The target was a YlxM family DNA-binding protein from Marinicrinis, and the binder was an antibody Fv. Every structure and binding outcome described here was computed rather than measured.

Target sequence: MDALDKVTRINMLIDVYAPLLTDKQRAVLLYYYQDNYSLGEISDLVKTSRQAVFEHIKRAEQSLEDVEDKLGLLRKDESRRDTLQAMEHLLQDKHPETMALLAPYFRKLEQS

Starting design: VH: QVQLQQSGPELVRPGVSVKISCKGSGYTFTNFRMHWVKQSHAESLEWIGVINPKRLKINYNQKFKDKATMTVDISSSTAYLELARLTSEDSAIYYCARDGDHIDTMAYWGQGTLVTVSS VL: DIVMTQTPKFLLVSAGDKVTITCKASQSVYQFLTWYQQKPGQSPKLLIYYATDRFTGVPDRFTGSGYGTDFTFTISTVQAEDLAVYFCQQTNSDEWTFGGGTKVEIK

This is the structural model for those sequences.
């Protein structure tokens, strides 16, 4: 089963864990996964070898996956979002006036 | 699941052009580059080049720069390979292949499109 | 262009034999060496990437080794379904190149 491609997953992990990455790790990951640059293009941009760019990307990917394996912040965020959506759907269907009053709080929780 | 569906076989005369399609499904088309590979014989694979559908950047193998034109139609998630001024040496199976999850791998391949140039 | 020289060109073996295929690059490609299998009538399939890493679902009998210019692909105990053409490929340069292929036939 292939619900999310790796590019999508890594971008989600970057969004959650960006403060844990060095500036160089974050730059090469964004070039590769967000901007879809090749290793050759990145090596020209950051003035290093393809080998070094490759190693930086691999280390950064593994660090993101290791931290997610231990902390699960992405998984927990997805679960919270799914629960909030289910609550919104139920309230909108059965108690729309109450949903209208609670809408700002749902928006706030979805953004945290 | 990732699928690459190529257009059907082509039988063409020398001197004309042919355009082969490769429709990608089961993934976000713009997230991955698309490669094209020529197989002239069972023991001959040649990389034609790669197109980046997000940035529309193309890198051609210099051998194919005057023969091949790669394009994409993002709205239909389809990549195209056009071959110009065909000769018998262009008779081959042409594959599209998508980048895999591992950097610079071609992990997903189309079924191939046979191009036959008859005299 | 980085030229990939693949040997041997052809192998006729019995089931259970060890198959060894070599691939030599005209200049260093570091670990950026990939092995493919193409069974008759099928598209190429990725077996080994980064010289040594097996792709998902690839049996343990398929191994790759090497770094730089000299690479080896081994099938430890060949089976009837391993009848195929095998290709190496380098991805270190801007123009990717394949080896000439090795046809493996089973007696």
């Amino acid at each position: 089963m292939d619900a999310l491609d790796k590019v999508t997953r890594i971008n989600m992990l970057i969004d959650v864990y960006a403060p844990l990455l060095t500036d160089k790790q974050r730059a090469v990951l964004l070039y590769y996964y967000q901007d879809n640059y090749s290793l050759g293009e990145i090596s020209d941009l950051v003035k290093t070898s393809r080998q070094a760019v490759f190693e930086h990307i691999k280390r950064a990917e593994q660090s993101l996956e290791d931290v997610e394996d231990k902390l699960g912040l992405l998984r927990k965020d997805e679960s919270r979002r799914d629960t909030l959506q289910a609550m919104e759907h139920l309230l909108q269907d059965k108690h729309p006036e109450t949903m209208a009053l609670l809408a700002p709080y749902f928006r706030k929780l979805e953004q945290s | 699941q990732v699928q690459l569906q190529q257009s059907g076989p082509e039988l063409v005369r020398p001197g004309v052009s042919v355009k082969i399609s490769c429709k990608g499904s089961g993934y976000t088309f713009t997230n991955f580059r698309m490669h094209w590979v020529k197989q002239s014989h069972a023991e001959s694979l040649e990389w034609i080049g790669v197109i980046n559908p997000k940035r529309l950047k193309i890198n051609y193998n210099q051998k194919f720069k005057d023969k091949a034109t790669m394009t994409v139609d993002i709205s239909s998630s389809t990549a195209y390979l056009e071959l110009a001024r065909l000769t018998s040496e262009d008779s081959a199976i042409y594959y599209c292949a998508r980048d895999g999850d591992h950097i610079d791998t071609m992990a997903y391949w189309g079924q191939g499109t046979l191009v036959t140039v008859s005299s | 262009d980085i030229v990939m020289t693949q040997t041997p060109k052809f192998l006729l073996v019995s089931a259970g034999d060890k198959v060894t295929i070599t691939c030599k690059a005209s200049q260093s490609v570091y670990q950026f060496l990939t092995w493919y299998q193409q069974k008759p009538g099928q598209s190429p399939k990725l077996l080994i990437y980064y010289a040594t890493d097996r792709f998902t679902g690839v049996p343990d009998r398929f191994t790759g080794s090497g770094y730089g210019t000299d690479f080896t692909f081994t099938i430890s105990t060949v089976q009837a379904e391993d009848l195929a053409v095998y290709f190496c490929q380098q991805t270190n340069s801007d123009e990717w190149t394949f080896g000439g292929g090795t046809k493996v036939e089973i007696k």

Residues were numbered sequentially along each chain, not by an antibody scheme. In the starting model, VH Asn31 and Phe32 lay against target Asp5 and Val7. VH Thr30, Asn52 and Lys54 gathered around target Asn36 in a loop, while VH Arg55 and Lys57 formed salt bridges with target Glu41. VH Ile103 nestled among target Tyr32, Leu39, Phe54 and Ile57. VL covered target Gln51 and Phe54, and VL Asp94 paired with target Arg50.

## Variant 1: VH 53

The binder bearing VH proline 53 to alanine was predicted to engage the target about as tightly as its parent, the starting design. Neither residue made a lasting target contact, and the ring seemed dispensable. The parent was kept.

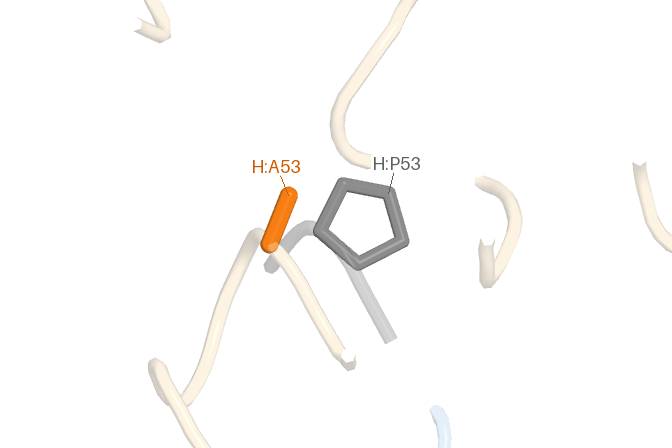
VH proline 53 to alanine, with the old side chain gray and the new one orange; target residues, blue in close-ups, were too distant to draw. Dashes in these pictures mark polar contacts in a single prediction; the description keeps to bonds found in a majority of the models.

## Variant 2: VH 55 and VL 91

The variant with VH arginine 55 to tyrosine and VL threonine 91 to lysine was predicted to bind worse. Tyrosine still lay against target Tyr37 and hydrogen-bonded to Asp35, but lost the salt bridge to Glu41. VL Lys91 found no steady partner, whereas threonine had grazed target Arg50. The lost charge pair was a plausible cause, though the replacements were not tested separately. Both were dropped.

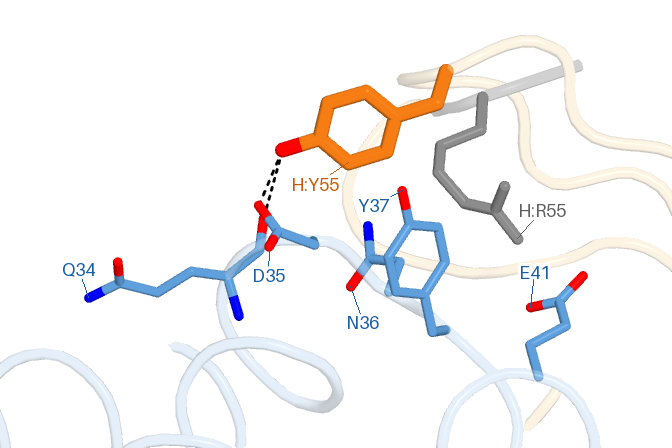
VH arginine 55 to tyrosine beside target Asp35, Tyr37 and Glu41.

## Variant 3: VL 94

Predicted affinity after VL aspartate 94 to asparagine was reduced. The salt bridge to target Arg50 became a hydrogen bond, the pose shifted, and some VH packing on target Asp5, Val7 and Asn36 disappeared. Since the side chains are similar in size, the charge probably mattered. Aspartate stayed.

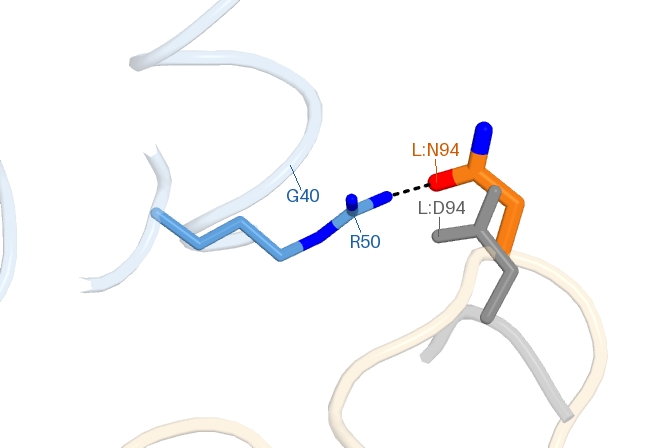
VL aspartate 94 to asparagine near target Gly40 and Arg50.

## Variant 4: VL 94

As for VL aspartate 94 to tyrosine, the binder ended up with weaker predicted binding. No reliable pose emerged, so the new contacts were unknown. Like asparagine, tyrosine removed the charge facing target Arg50, and it too was discarded.

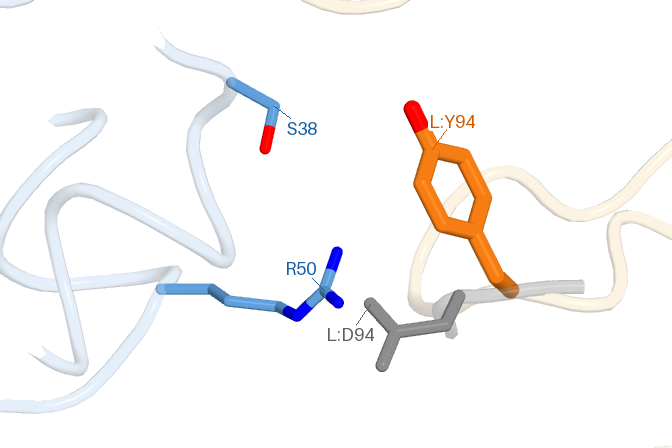
VL aspartate 94 to tyrosine, laid onto the parent's pose near target Ser38 and Arg50.

## Variant 5: VH 31

The binder bearing VH asparagine 31 to tyrosine was expected to hold the target less tightly than the parent. Asparagine had hydrogen-bonded to target Asp5 and rested against Val7. A bulky ring may not have fitted, but the variant could not be placed with confidence. The parent stood.

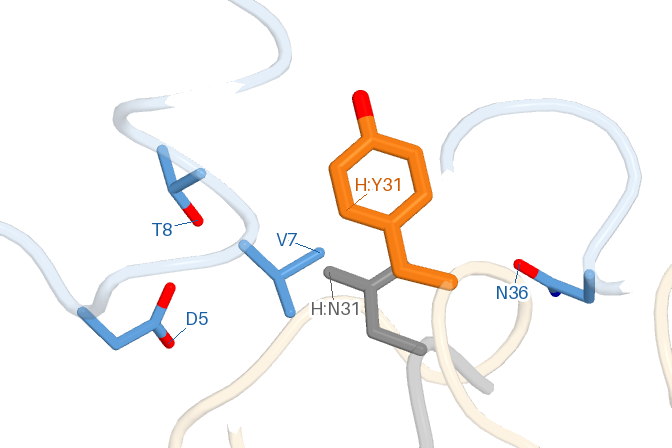
VH asparagine 31 to tyrosine with target Asp5, Val7, Thr8 and Asn36.

## Variant 6: VH 52

The VH asparagine 52 to proline variant bound better in the prediction. Proline gave up the hydrogen bonds to the backbone and side chain of target Asn36 but stayed packed against it. Contacts alone did not explain the gain; proline may have held CDR-H2 in a suitable shape. This variant became the parent.

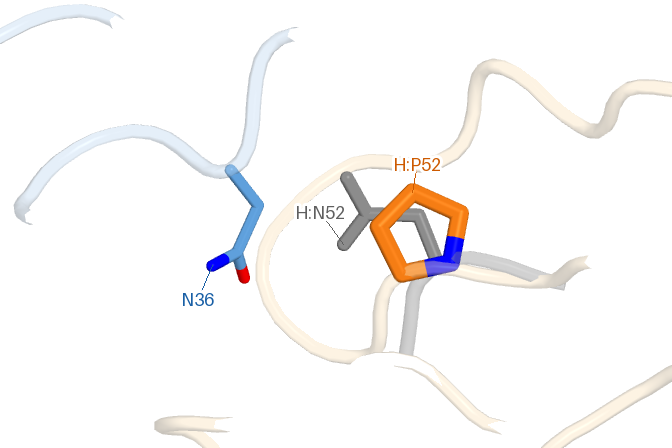
VH asparagine 52 to proline beside target Asn36.

## Variant 7: VH 27 and 32

Computed affinity after VH tyrosine 27 to arginine and VH phenylalanine 32 to isoleucine was essentially unchanged. Arginine only brushed target Asp2, and isoleucine lost the ring's packing on target Asp5 and Val7. New contacts from VH Arg33 to target Tyr32 and Asn36 may have compensated. Neither replacement was kept.

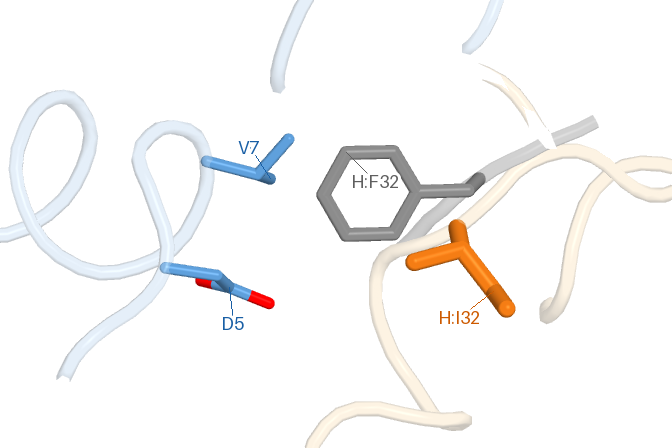
VH phenylalanine 32 to isoleucine near target Asp5 and Val7.

## Variant 8: VH 31 and VL 30

With VH asparagine 31 to arginine and VL tyrosine 30 to leucine, the binder ended up binding worse in the model. Arginine lay against target Asn11, abandoning hydrogen bonds to Asp5 and Thr8 and packing on Val7. Leucine scarcely reached target Gln51, where tyrosine had rested. Either loss could have been responsible, and the parent remained.

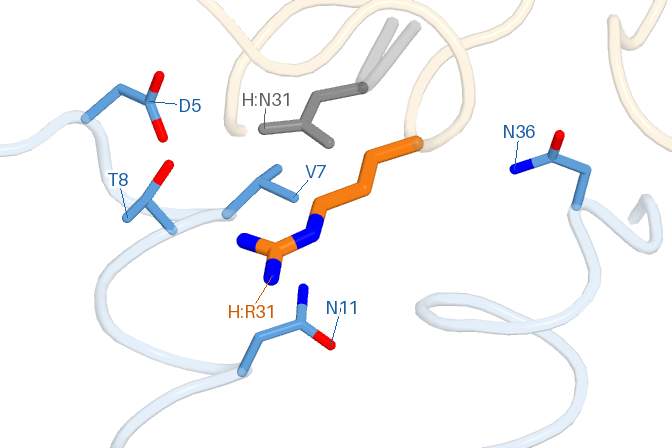
VH asparagine 31 to arginine with target Asp5, Val7, Thr8 and Asn11.

## Variant 9: VH 103 and VL 92

The binder bearing VH isoleucine 103 to threonine and VL asparagine 92 to alanine was predicted to engage about as tightly as the parent. Threonine lost the hydrophobic packing and only grazed target Tyr32, while alanine preserved the backbone hydrogen bond to target Arg50. The pose shifted, and a new salt bridge from VH Lys57 to target Asp44 perhaps offset the loss. The pair was not adopted.

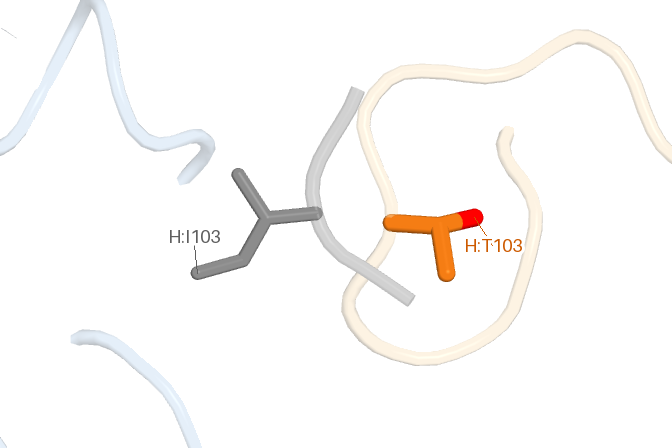
VH isoleucine 103 to threonine, with the parent laid onto the new pose and no target residue near enough to draw.

## Variant 10: VH 103

The VH isoleucine 103 to lysine variant was modelled as binding worse. Packing against target Tyr32, Leu39, Phe54 and Ile57 gave way to a backbone hydrogen bond to Tyr32, and the pose moved. This largely nonpolar patch probably tolerated a long, charged side chain less well than a small, neutral threonine. Isoleucine stayed.

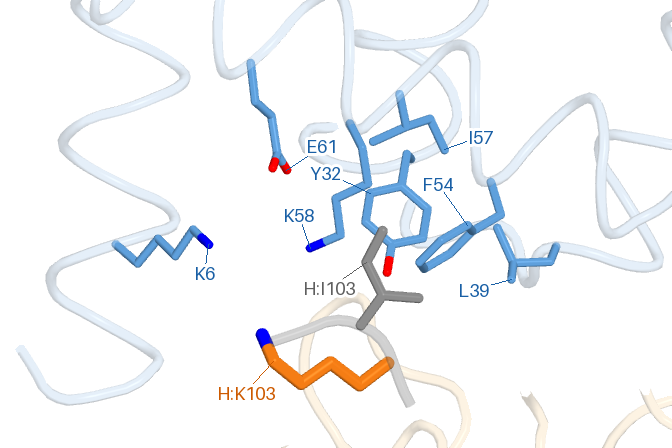
VH isoleucine 103 to lysine with target Tyr32, Leu39, Phe54, Ile57 and Lys58.

## Variant 11: VL 94

Predicted affinity after VL aspartate 94 to glutamate was about the same. In this parent, aspartate only skimmed target Gly40 and Arg50, and glutamate made no persistent contact. Retaining the charge may have sufficed even without a steady salt bridge. The parent was kept.

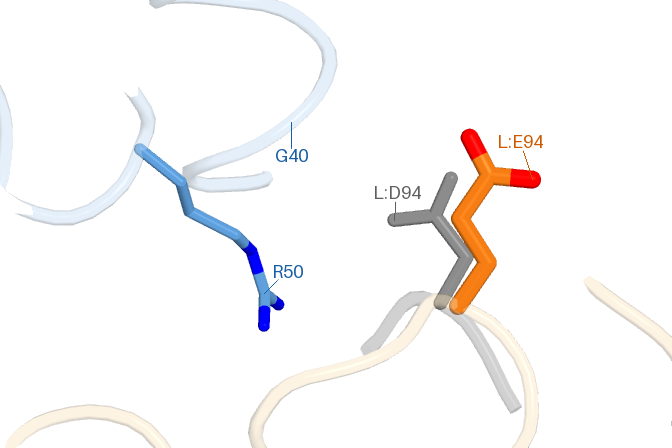
VL aspartate 94 to glutamate near target Gly40 and Arg50.

## Variant 12: VH 101

As for VH aspartate 101 to leucine, the binder was expected to bind about as well as before. Leucine exchanged a backbone hydrogen bond and packing at target Lys6 for nonpolar contact with Ala3 and Val7. In the shifted pose, VH Asn31 left target Asp5, Val7 and Thr8 for Asn36. Gains and losses apparently balanced, and leucine was not carried forward.

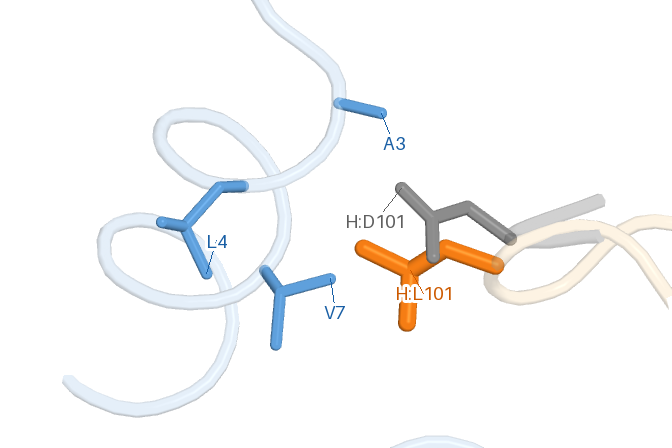
VH aspartate 101 to leucine near target Ala3, Leu4 and Val7, with the parent laid onto the new pose.

## Variant 13: VH 102

The binder bearing VH histidine 102 to proline was predicted to engage the target more tightly than the parent. Neither residue touched the target consistently, but VL Phe32 gained packing against target Leu39, Arg50 and Gln51. The benefit was presumably indirect, perhaps through a stiffer CDR-H3. VH Pro102 joined Pro52 in the new parent.

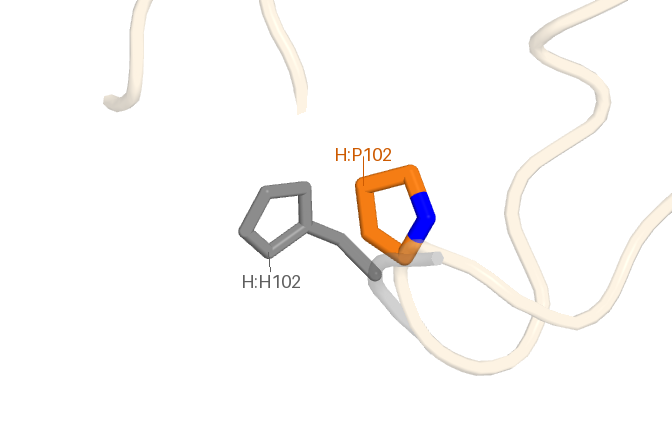
VH histidine 102 to proline, with no target residue close enough to draw.

## Variant 14: VH 54 and 100

The variant with VH lysine 54 to histidine and VH glycine 100 to threonine was predicted to bind far worse. Neither position had a stable target contact in the parent, and the variant had no trustworthy pose, so contacts offered no explanation. CDR-H3 may have needed glycine's small size or backbone freedom. Both replacements were dropped.

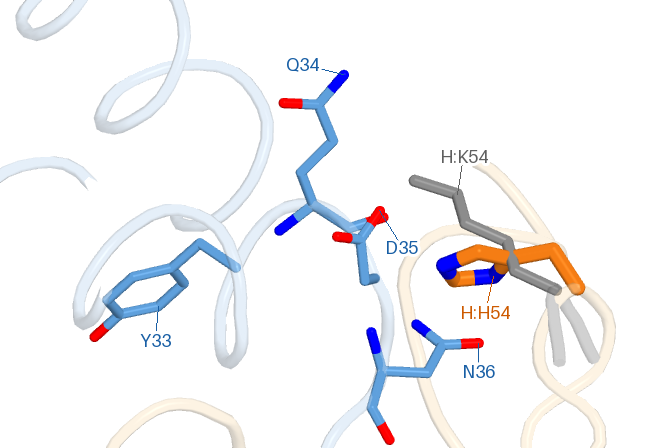
VH lysine 54 to histidine, laid onto the parent's pose beside target Tyr33, Gln34, Asp35 and Asn36.

## Variant 15: VH 33 and 103

Modelled affinity after VH arginine 33 to glycine and VH isoleucine 103 to phenylalanine was greatly reduced. Glycine lost arginine's contact with target Ser38. In a shifted pose, phenylalanine touched target Tyr32, as isoleucine had, and also Asn36 and Ser38. A loosened CDR-H1 or an oversized ring could each have contributed. The parent stood.

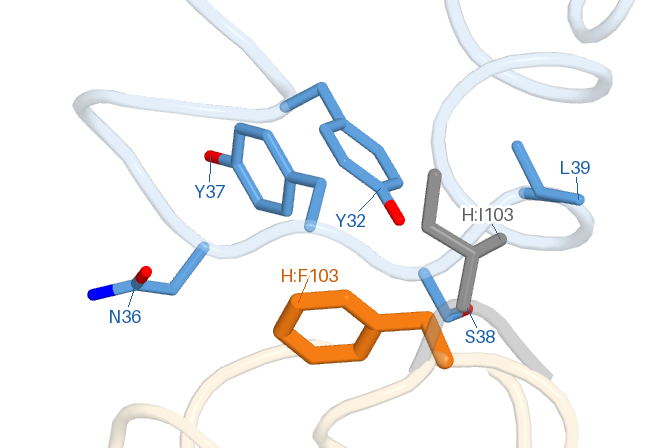
VH isoleucine 103 to phenylalanine near target Tyr32, Asn36 and Ser38, with the parent laid onto the new pose.

## Variant 16: VH 58 and 104

With VH isoleucine 58 to threonine and VH aspartate 104 to glutamate, the binder ended up with better predicted binding. VH 58 made no steady contact before or after. Glutamate kept aspartate's packing on target Leu39 and added a hydrogen bond to that residue's backbone, a salt bridge with target Arg50, and a bond from its own backbone to target Tyr32. VL Phe32 lost its packing on target Leu39 and Arg50. Glutamate's longer reach was a plausible explanation, but no variant isolated it. Both replacements entered the parent.

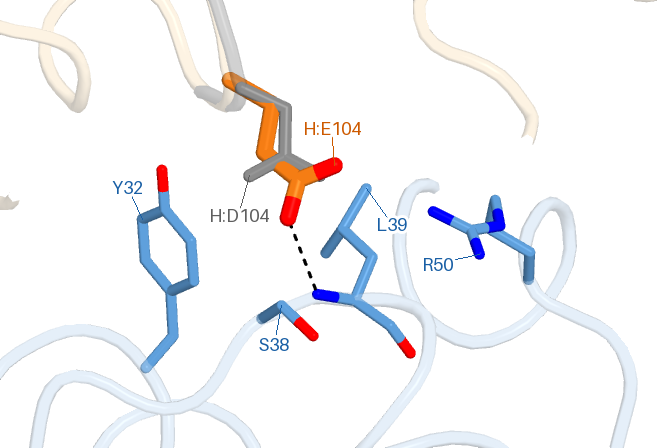
VH aspartate 104 to glutamate with target Tyr32, Ser38, Leu39 and Arg50.

## Variant 17: VH 100 and VL 92

The binder bearing VH glycine 100 to methionine and VL asparagine 92 to tryptophan was predicted to engage far less tightly than the parent. Glycine had sat just within reach of target Tyr32 and Tyr33, and the asparagine backbone had bonded to target Arg50. Added bulk at either site may have crowded the interface, though no dependable pose was available to show it. Neither was kept.

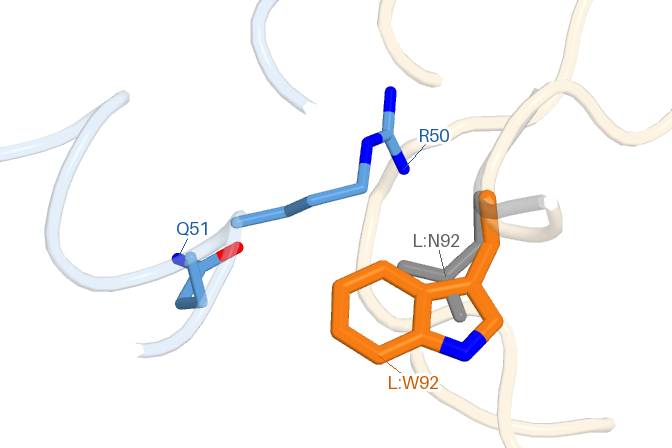
VL asparagine 92 to tryptophan near target Arg50 and Gln51.

## Variant 18: VH 52 and VL 92

The variant with VH proline 52 to asparagine and VL asparagine 92 to leucine was computed to bind worse. VH Asn52 regained its hydrogen bonds to target Asn36, but VH Arg33, Lys54 and Arg55 each lost a contact with that residue. Leucine kept the backbone bond to target Arg50 and added packing. The result agreed with the earlier preference for proline, although leucine's share was unknown. The parent was retained.

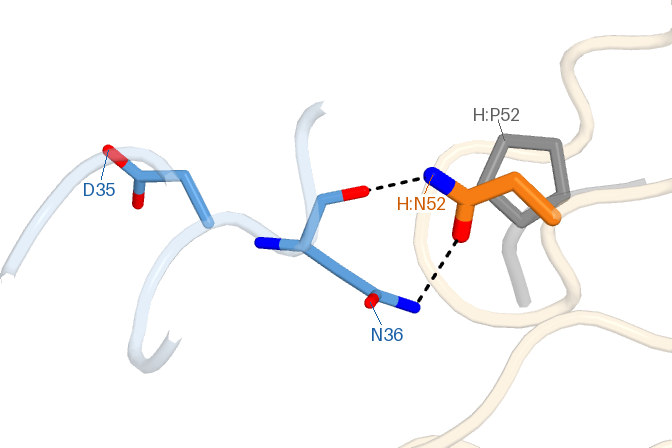
VH proline 52 to asparagine beside target Asp35 and Asn36.

## Final design and target preferences

Variant 16 was the best design, carrying VH Pro52, Thr58, Pro102 and Glu104 with VL unchanged. It was predicted to bind far better than the start, and its interface was modelled with confidence.

Final design: VH: QVQLQQSGPELVRPGVSVKISCKGSGYTFTNFRMHWVKQSHAESLEWIGVIPPKRLKTNYNQKFKDKATMTVDISSSTAYLELARLTSEDSAIYYCARDGDPIETMAYWGQGTLVTVSS VL: DIVMTQTPKFLLVSAGDKVTITCKASQSVYQFLTWYQQKPGQSPKLLIYYATDRFTGVPDRFTGSGYGTDFTFTISTVQAEDLAVYFCQQTNSDEWTFGGGTKVEIK

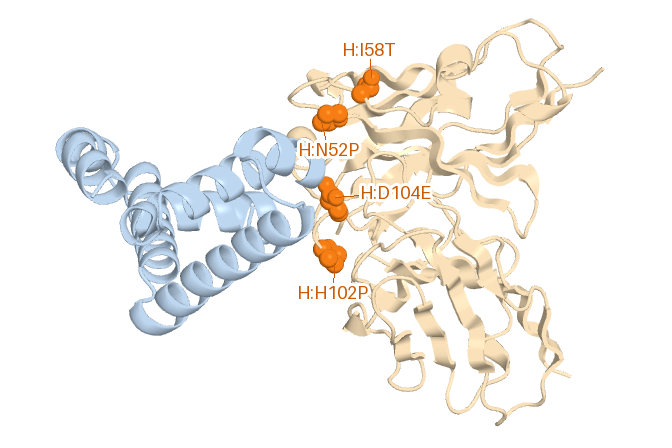
The final complex, with the target pale blue, the binder pale orange and side chains that differ from the start as orange spheres.

The predictions favored a compact hydrogen-bonding side chain at VH 31 facing target Asp5 and Thr8, and proline at VH 52 against target Asn36. Proline also helped at VH 102 without a direct contact. The favored interface placed a positive VH Arg55 by target Glu41 and an aliphatic VH Ile103 in the patch around target Tyr32, Leu39 and Phe54, although threonine was tolerated there in one pair. Aromatic VL Phe32 and Tyr50 covered target Phe54, while acidic VH Glu104 and VL Asp94, together with the VL 92 backbone, held target Arg50.

The predictions disfavored neutral replacements at VL 94, tyrosine at VH 31 and lysine at VH 103. With less certainty, because these replacements came in pairs, they also argued against enlarging VH Gly100, removing VH Arg33 or Arg55, and placing large aromatic side chains at VH 103 or VL 92.